The binder, an antibody Fv, covers an arginine-rich patch where the end of one helix turns through a short loop into the next. The target is an XRE family transcriptional regulator from Burkholderiales, possibly a single domain of it. Every structure and binding effect described here is inferred by computation, and none is measured.

Target: MESNVFISNMTELGDLVRASRLAQRLTRDDVATATGLSPKFITHIEAGKPTAQIGKVLHLLSELGITLRAEVSVDIPADVSTKASHRRRSTHGR

Starting design: VH: EVQLVESGGGVVQPGGSLRLSCVASGFTFSKFHMNWVRQAPGKGLEWVAFVTSEDGLEYYAESVRGRFTISRDDSKNTVFLQMDSLRPEDTAIYYCAKEPSRFSSLNNEENGEHWGQGTLVTVSS VL: QSALTQPASVSGSPGQSITISCTGTSSDVGKLDSVSWYRQHPGEAPKAIIFDASRRQSGISNRFSGSKFGNTASLTISGLQAEDEADYYCAALSRNVDELFGGGTKVTVL

Here is the predicted structure of the unmutated complex.
Amino acid sequence: MESNVFISNMTELGDLVRASRLAQRLTRDDVATATGLSPKFITHIEAGKPTAQIGKVLHLLSELGITLRAEVSVDIPADVSTKASHRRRSTHGR
Amino acid sequence: EVQLVESGGGVVQPGGSLRLSCVASGFTFSKFHMNWVRQAPGKGLEWVAFVTSEDGLEYYAESVRGRFTISRDDSKNTVFLQMDSLRPEDTAIYYCAKEPSRFSSLNNEENGEHWGQGTLVTVSS
Amino acid sequence: QSALTQPASVSGSPGQSITISCTGTSSDVGKLDSVSWYRQHPGEAPKAIIFDASRRQSGISNRFSGSKFGNTASLTISGLQAEDEADYYCAALSRNVDELFGGGTKVTVL
Repeated sequence: MESNVFISNMTELGDLVRASRLAQRLTRDDVATATGLSPKFITHIEAGKPTAQIGKVLHLLSELGITLRAEVSVDIPADVSTKASHRRRSTHGR
Repeated sequence: EVQLVESGGGVVQPGGSLRLSCVASGFTFSKFHMNWVRQAPGKGLEWVAFVTSEDGLEYYAESVRGRFTISRDDSKNTVFLQMDSLRPEDTAIYYCAKEPSRFSSLNNEENGEHWGQGTLVTVSS
Repeated sequence: QSALTQPASVSGSPGQSITISCTGTSSDVGKLDSVSWYRQHPGEAPKAIIFDASRRQSGISNRFSGSKFGNTASLTISGLQAEDEADYYCAALSRNVDELFGGGTKVTVL
């Protein structure tokens, strides 16, 4: 049974990351090996570091089996969402 | 060579206390989670307690929660089990066990799971 | 009873292959990806032989192999030898971090 957890800040996310790792009986070195991230980065995320690179955070979550879903309070019409995606070209690489 | 050596077992009356120690060598102790597992005479294996690397968080089987305390001292490469309010059903050989590394090479002995030879605890009047 | 069910005993003749099953039987059992196997000779401490369902520990003969299908993990011993006579336990993690052991299987070499 999957559970939904509200995350409103990096402290709560860090607590979830740590809980997920320990529920799987993984050390930080184990997670570092699986993700290619440093053990120090993992320690900082678990401690709630507010300024972490989001791409690395999302990679860490994925390897721990954490899926993020967004609860959006603004009504987003399908047309707007579709056009926003088509207007965005590939990034210019940076 | 990875080695785990338990000590502190003995005979104690119901309601008594014992403190078990497990001295580790041959691996980087602070990097691994540690367990106590017990085996009553003629019975199977029962996990007792678990202490995490680095943070020292403690987890217990329901049968011992509130009576046993696991702890570790990374500077002495030692894990402990303080056993209070002992009952006859706690009679067992108590093994210390080192968790394996999950994603590292199997050819390194340090990455494997290792158990000590155990220490006998007998609780009887 | 036990969240992991093993047969009480399995026997085989020297040179044969035998298989010991380990079946998760309740919602308390986590995924069997974390299944480990232990061998215990009489009067000795358990020794880890397989972890993560199929990974052999260093120094363990390739006669021992592990696998899983669905909620059942299996330990296979090929080329059965007299020294394989022992008790064998499986273990897996629960949803609550607890390690759950099977009841054990006595292997007899005929």

Numbering is sequential along each chain. Initially, heavy Asn35, Phe50 and Glu99 and light Leu93 and Val97 surround the target's loop residue Arg25. Heavy CDR-H2 faces target Arg18, Arg21 and Arg28, while CDR-H3 lies along target Leu26 and the helix bearing Asp30. Each round is compared with the baseline, the best design so far.

## Round 1

What does heavy Tyr59 to Asn do?

Result: Predicted affinity is about unchanged, and the baseline stays. This CDR-H2 tyrosine only grazes target Leu22, and asparagine makes no lasting contact. Heavy His33 also loses hold of target Leu26, at little apparent cost.

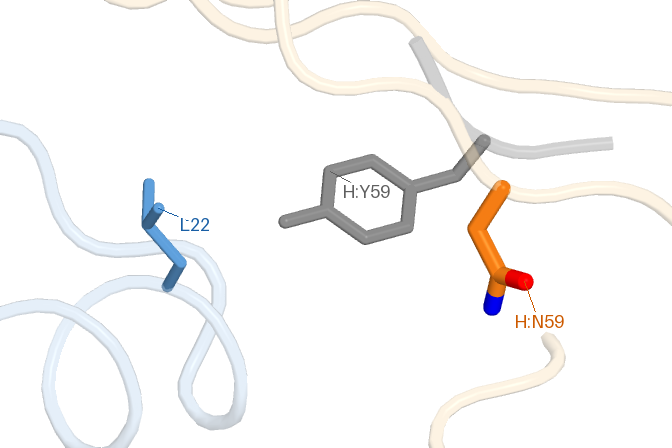
Heavy Tyr59 to Asn near target Leu22, with the old side chain gray, the new one orange and the target blue. Here and below, any dashes link polar atoms that lie close in one sampled model; the description keeps to bonds found in a majority of the models.

## Round 2

How does heavy His33 to Trp fare?

Result: It is predicted to impair binding. In CDR-H1, histidine rests against target Arg25, Leu26 and Thr27 and hydrogen-bonds to the Leu26 backbone. The variant cannot be placed reliably, perhaps because tryptophan is too bulky so near the loop.

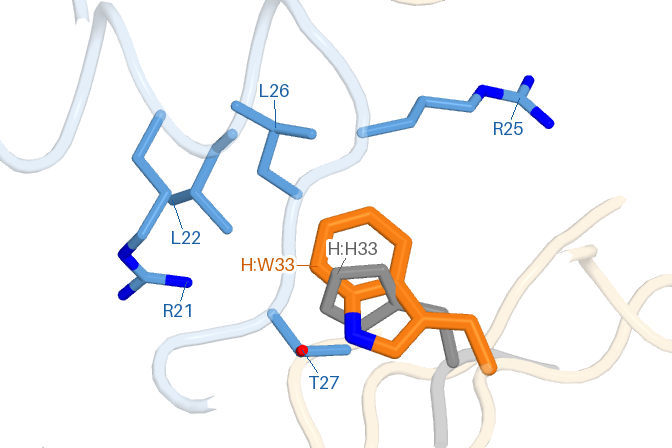
Heavy His33 to Trp beside target Arg25, Leu26 and Thr27.

## Round 3

What follows from heavy Glu99 to Asp, heavy Arg102 to Tyr and light Arg95 to Gln?

Result: Computed binding goes down. Heavy Glu99 salt-bridges target Arg25, heavy Arg102 lies against target Leu26 and Asp30, and light Arg95 skims target Met1. The shorter aspartate might not reach Arg25, but the new pose is uncertain and no mutation is isolated.

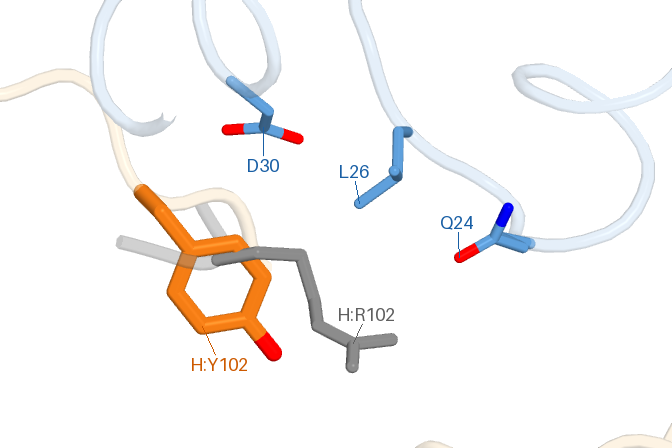
Heavy Arg102 to Tyr, overlaid on the baseline pose, near target Leu26 and Asp30.

## Round 4

What about heavy Phe50 to Trp, Asp55 to Gly and Phe103 to Ile?

Result: This is a predicted loss, with no dependable pose. Phe50 contacts target Arg25, Asp55 pairs with three target arginines, and Phe103 covers target Leu26, Asp30, Thr33 and Ala34. Removing the acid or altering either ring could be responsible.

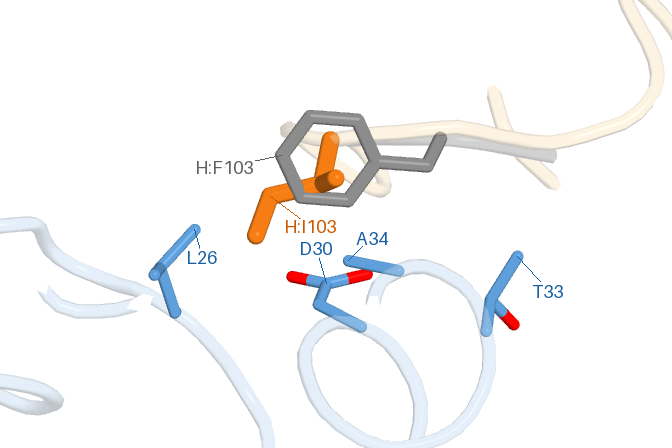
Heavy Phe103 to Ile by target Leu26, Asp30, Thr33 and Ala34.

## Round 5

Does light Arg95 to Leu matter?

Result: By the model, the variant is less likely to bind, and its placement is unclear. This CDR-L3 arginine merely brushes target Met1, so the contacts do not explain the loss.

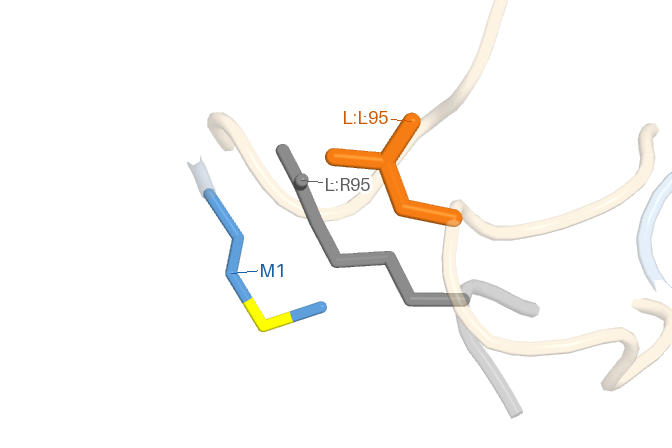
Light Arg95 to Leu near target Met1.

## Round 6

What do heavy Asn35 to Lys and Thr52 to Ile do together?

Result: Predicted affinity falls. Asn35 hydrogen-bonds to target Arg25, and Thr52 touches target Leu22. Lysine may repel that arginine, though the pose is unresolved and isoleucine could contribute.

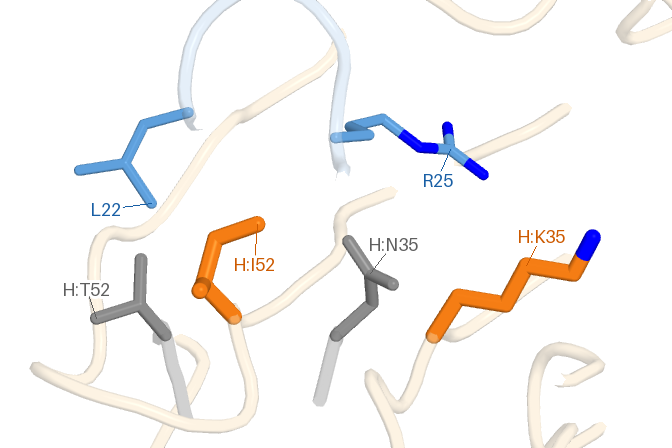
Heavy Asn35 to Lys and Thr52 to Ile near target Leu22 and Arg25.

## Round 7

How does heavy Asn108 to Ser compare?

Result: Computed binding holds roughly level, leaving the baseline in place. Neither side chain at this CDR-H3 position steadily engages the target.

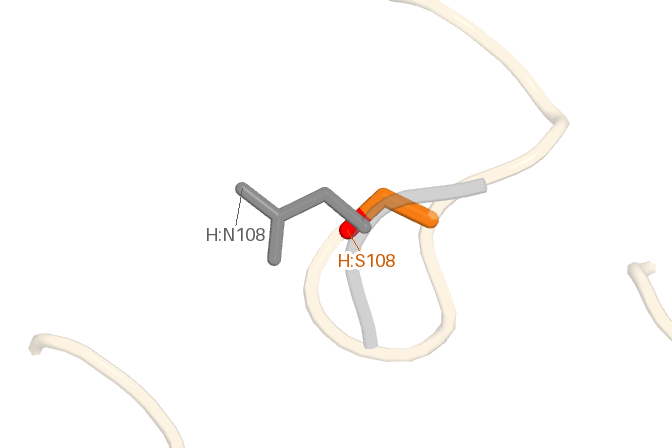
Heavy Asn108 to Ser, with no target residue close enough to show.

## Round 8

What happens with heavy Ser101 to His?

Result: It is predicted to improve binding and becomes the baseline. Serine hardly reaches target Asp30, whereas histidine leans on target Asp29 and hydrogen-bonds to Asp30 and Thr33. Its longer, polar side chain seems to span the gap from CDR-H3 to this helix.

Elsewhere, heavy Leu57 replaces Thr52 against target Leu22. Heavy Asp55 loses its salt bridge to target Arg21, and heavy His33 its bond to the target Leu26 backbone.

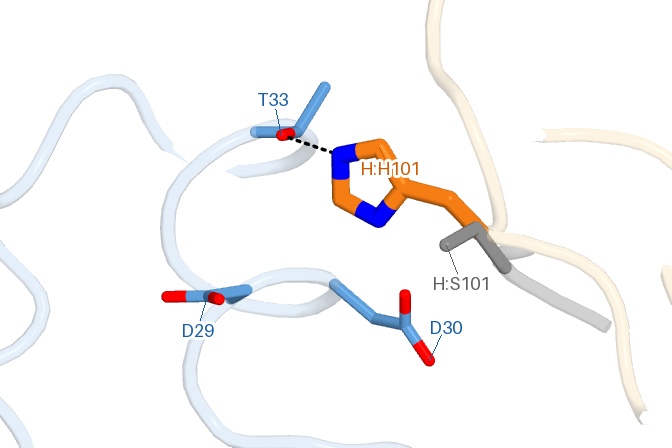
Heavy Ser101 to His beside target Asp29, Asp30 and Thr33.

## Round 9

What comes of heavy His33 to Gln with light Ser94 to Gly?

Result: Predicted affinity rises, and both mutations are carried forward. Flexible glutamine keeps the hydrogen bond that histidine now makes to the target Arg25 backbone, and still touches Thr27, but has less contact with Arg25 and Leu26. Light position 94 stays off the target.

Heavy Glu54 gains a salt bridge to target Arg21, contact with Thr27 and a bond to the Arg28 backbone, while heavy His101 loses its bond to target Asp30. Neither mutation can be credited alone.

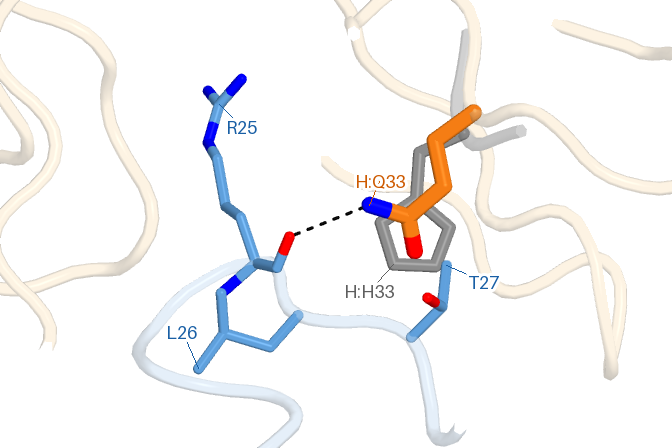
Heavy His33 to Gln against target Arg25, Leu26 and Thr27.

## Round 10

What is the effect of light Gly30 to Lys?

Result: The predicted loss is large, and no reliable pose emerges. This CDR-L1 glycine has no stable target contact to explain it, although the loop's shape might depend on glycine's flexibility.

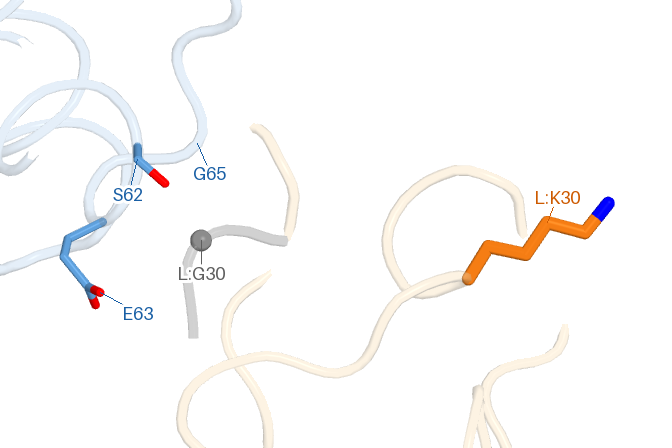
Light Gly30 to Lys, overlaid on the baseline pose, near target Ser62, Glu63 and Gly65.

## Round 11

How do heavy Phe50 to Asp and Glu54 to Tyr fare?

Result: Computed binding drops sharply. The pair removes a ring lying against target Arg25 and an acid bridging target Arg21 and Arg28. Either may matter, and the variant's position is too uncertain to show what replaces them.

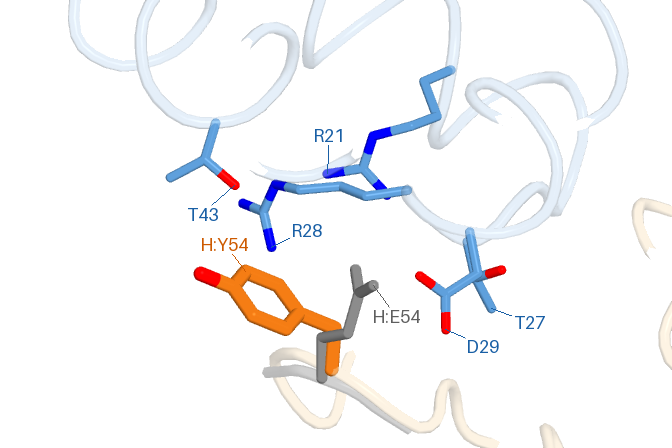
Heavy Glu54 to Tyr, overlaid on the baseline pose, near target Arg21, Thr27 and Arg28.

## Round 12

What about heavy Glu54 to Asp with light Val97 to Tyr?

Result: The pair is predicted to impair binding. Aspartate keeps the salt bridges to target Arg21 and Arg28 but loses the snug fit with Thr27 and Arg28, including the backbone bond. Tyrosine retains valine's backbone hydrogen bond to target Arg25, yet rests on Leu22 and Ala23 instead. Either shift could be costly.

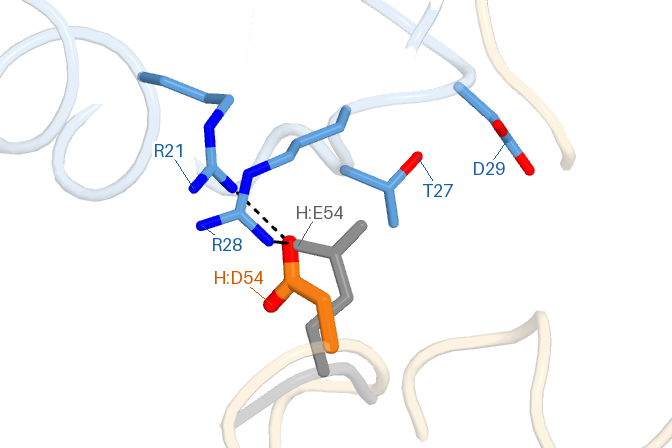
Heavy Glu54 to Asp near target Arg21, Thr27 and Arg28.

## Round 13

What follows from heavy Glu54 to Asp, heavy Arg102 to Ile and light Lys31 to Phe?

Result: By the model, this variant is far less likely to bind, and its pose is undetermined. Besides shortening the acid, it removes heavy Arg102's side chain from target Leu26 and Asp30 and replaces a lysine that grazes target Glu63. The causes cannot be separated.

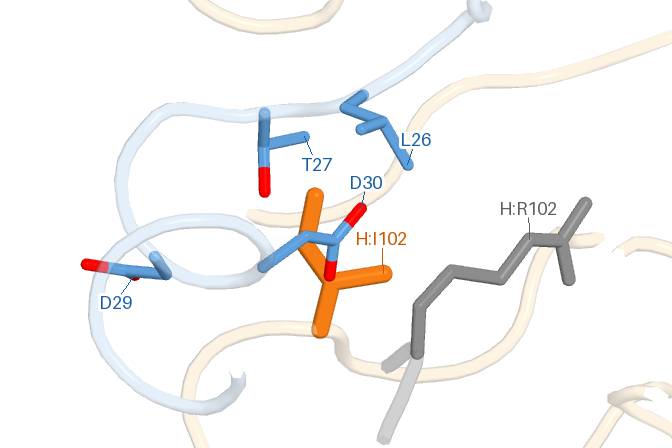
Heavy Arg102 to Ile, overlaid on the baseline pose, near target Leu26 and Asp30.

## Round 14

What do heavy Glu54 to Asp and His101 to Ser do?

Result: Predicted affinity falls. Aspartate preserves both salt bridges and the target Arg28 backbone bond, though with looser packing. Serine gives up histidine's hold on target Asp29 and Thr33 and scarcely meets Asp30, while heavy Phe103 picks up Thr33. Given round 8, losing histidine is a plausible cause.

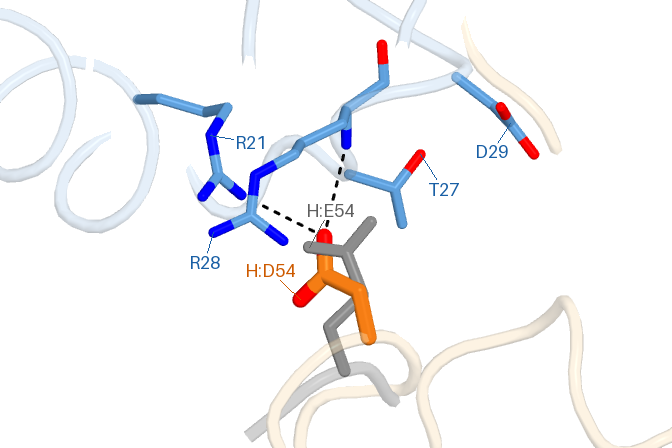
Heavy Glu54 to Asp beside target Arg21, Arg28 and Asp29.

## Round 15

How do heavy Glu54 to Asp, heavy Gly56 to Asp and light Glu99 to Arg compare?

Result: Computed binding goes up, and all three enter the baseline. Asp54 retains only its salt bridge to target Arg28, but heavy Asp55 regains target Arg21 and meets Leu22. Asp56 makes no steady contact, though its charge may suit the basic patch.

Light Arg99 puts a positive charge near target Arg25, which glutamate only brushed. That would ordinarily repel, so the contacts explain the gain only partly.

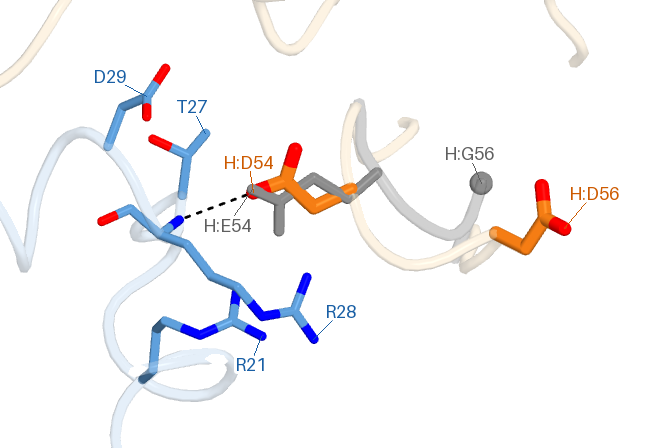
Heavy Glu54 to Asp and Gly56 to Asp near target Arg21 and Arg28.

## Round 16

What happens with heavy Phe50 to Leu, Asp55 to Asn and Pro100 to Tyr?

Result: Predicted affinity falls steeply, with no trustworthy placement. Neutral asparagine cannot reproduce the salt bridges to target Arg18, Arg21 and Arg28. Losing the ring against target Arg25, or the rigid proline near target Asp30, may also count.

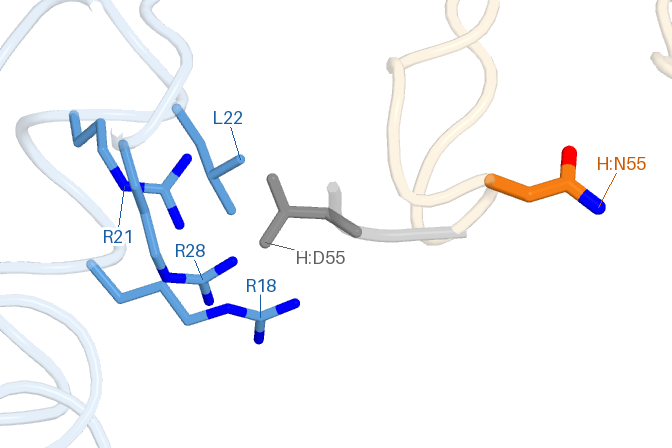
Heavy Asp55 to Asn, overlaid on the baseline pose, near target Arg18, Arg21 and Arg28.

## What the target wants

The best design comes from round 15. It carries heavy Gln33, Asp54, Asp56 and His101 with light Gly94 and Arg99. It is predicted to bind far better than the start, with moderate confidence in its interface.

Final design: VH: EVQLVESGGGVVQPGGSLRLSCVASGFTFSKFQMNWVRQAPGKGLEWVAFVTSDDDLEYYAESVRGRFTISRDDSKNTVFLQMDSLRPEDTAIYYCAKEPHRFSSLNNEENGEHWGQGTLVTVSS VL: QSALTQPASVSGSPGQSITISCTGTSSDVGKLDSVSWYRQHPGEAPKAIIFDASRRQSGISNRFSGSKFGNTASLTISGLQAEDEADYYCAALGRNVDRLFGGGTKVTVL

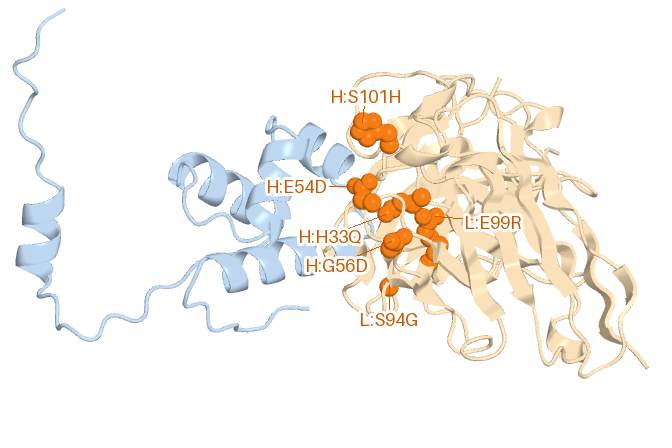
The final complex, with the target pale blue, the binder pale orange and the mutated side chains as orange spheres.

The predictions favor enclosing target Arg25 with an acid at heavy 99, hydrogen-bonding side chains at heavy 33 and 35, and nonpolar walls from heavy Trp47 and Phe50 and light Leu93 and Val97. They favor acids at heavy 54 and 55 facing the target's Arg18, Arg21 and Arg28 cluster, with heavy Leu57 against target Leu22. Along the target's Asp30 helix, they favor polar histidine at heavy 101, the only gain traced to a single mutation, beside heavy Arg102 and aromatic Phe103.

The model disfavors tryptophan at heavy 33, lysine at light 30 and leucine at light 95. Replacing heavy Phe50, Asp55 or Arg102 also accompanies predicted losses, though always alongside other mutations.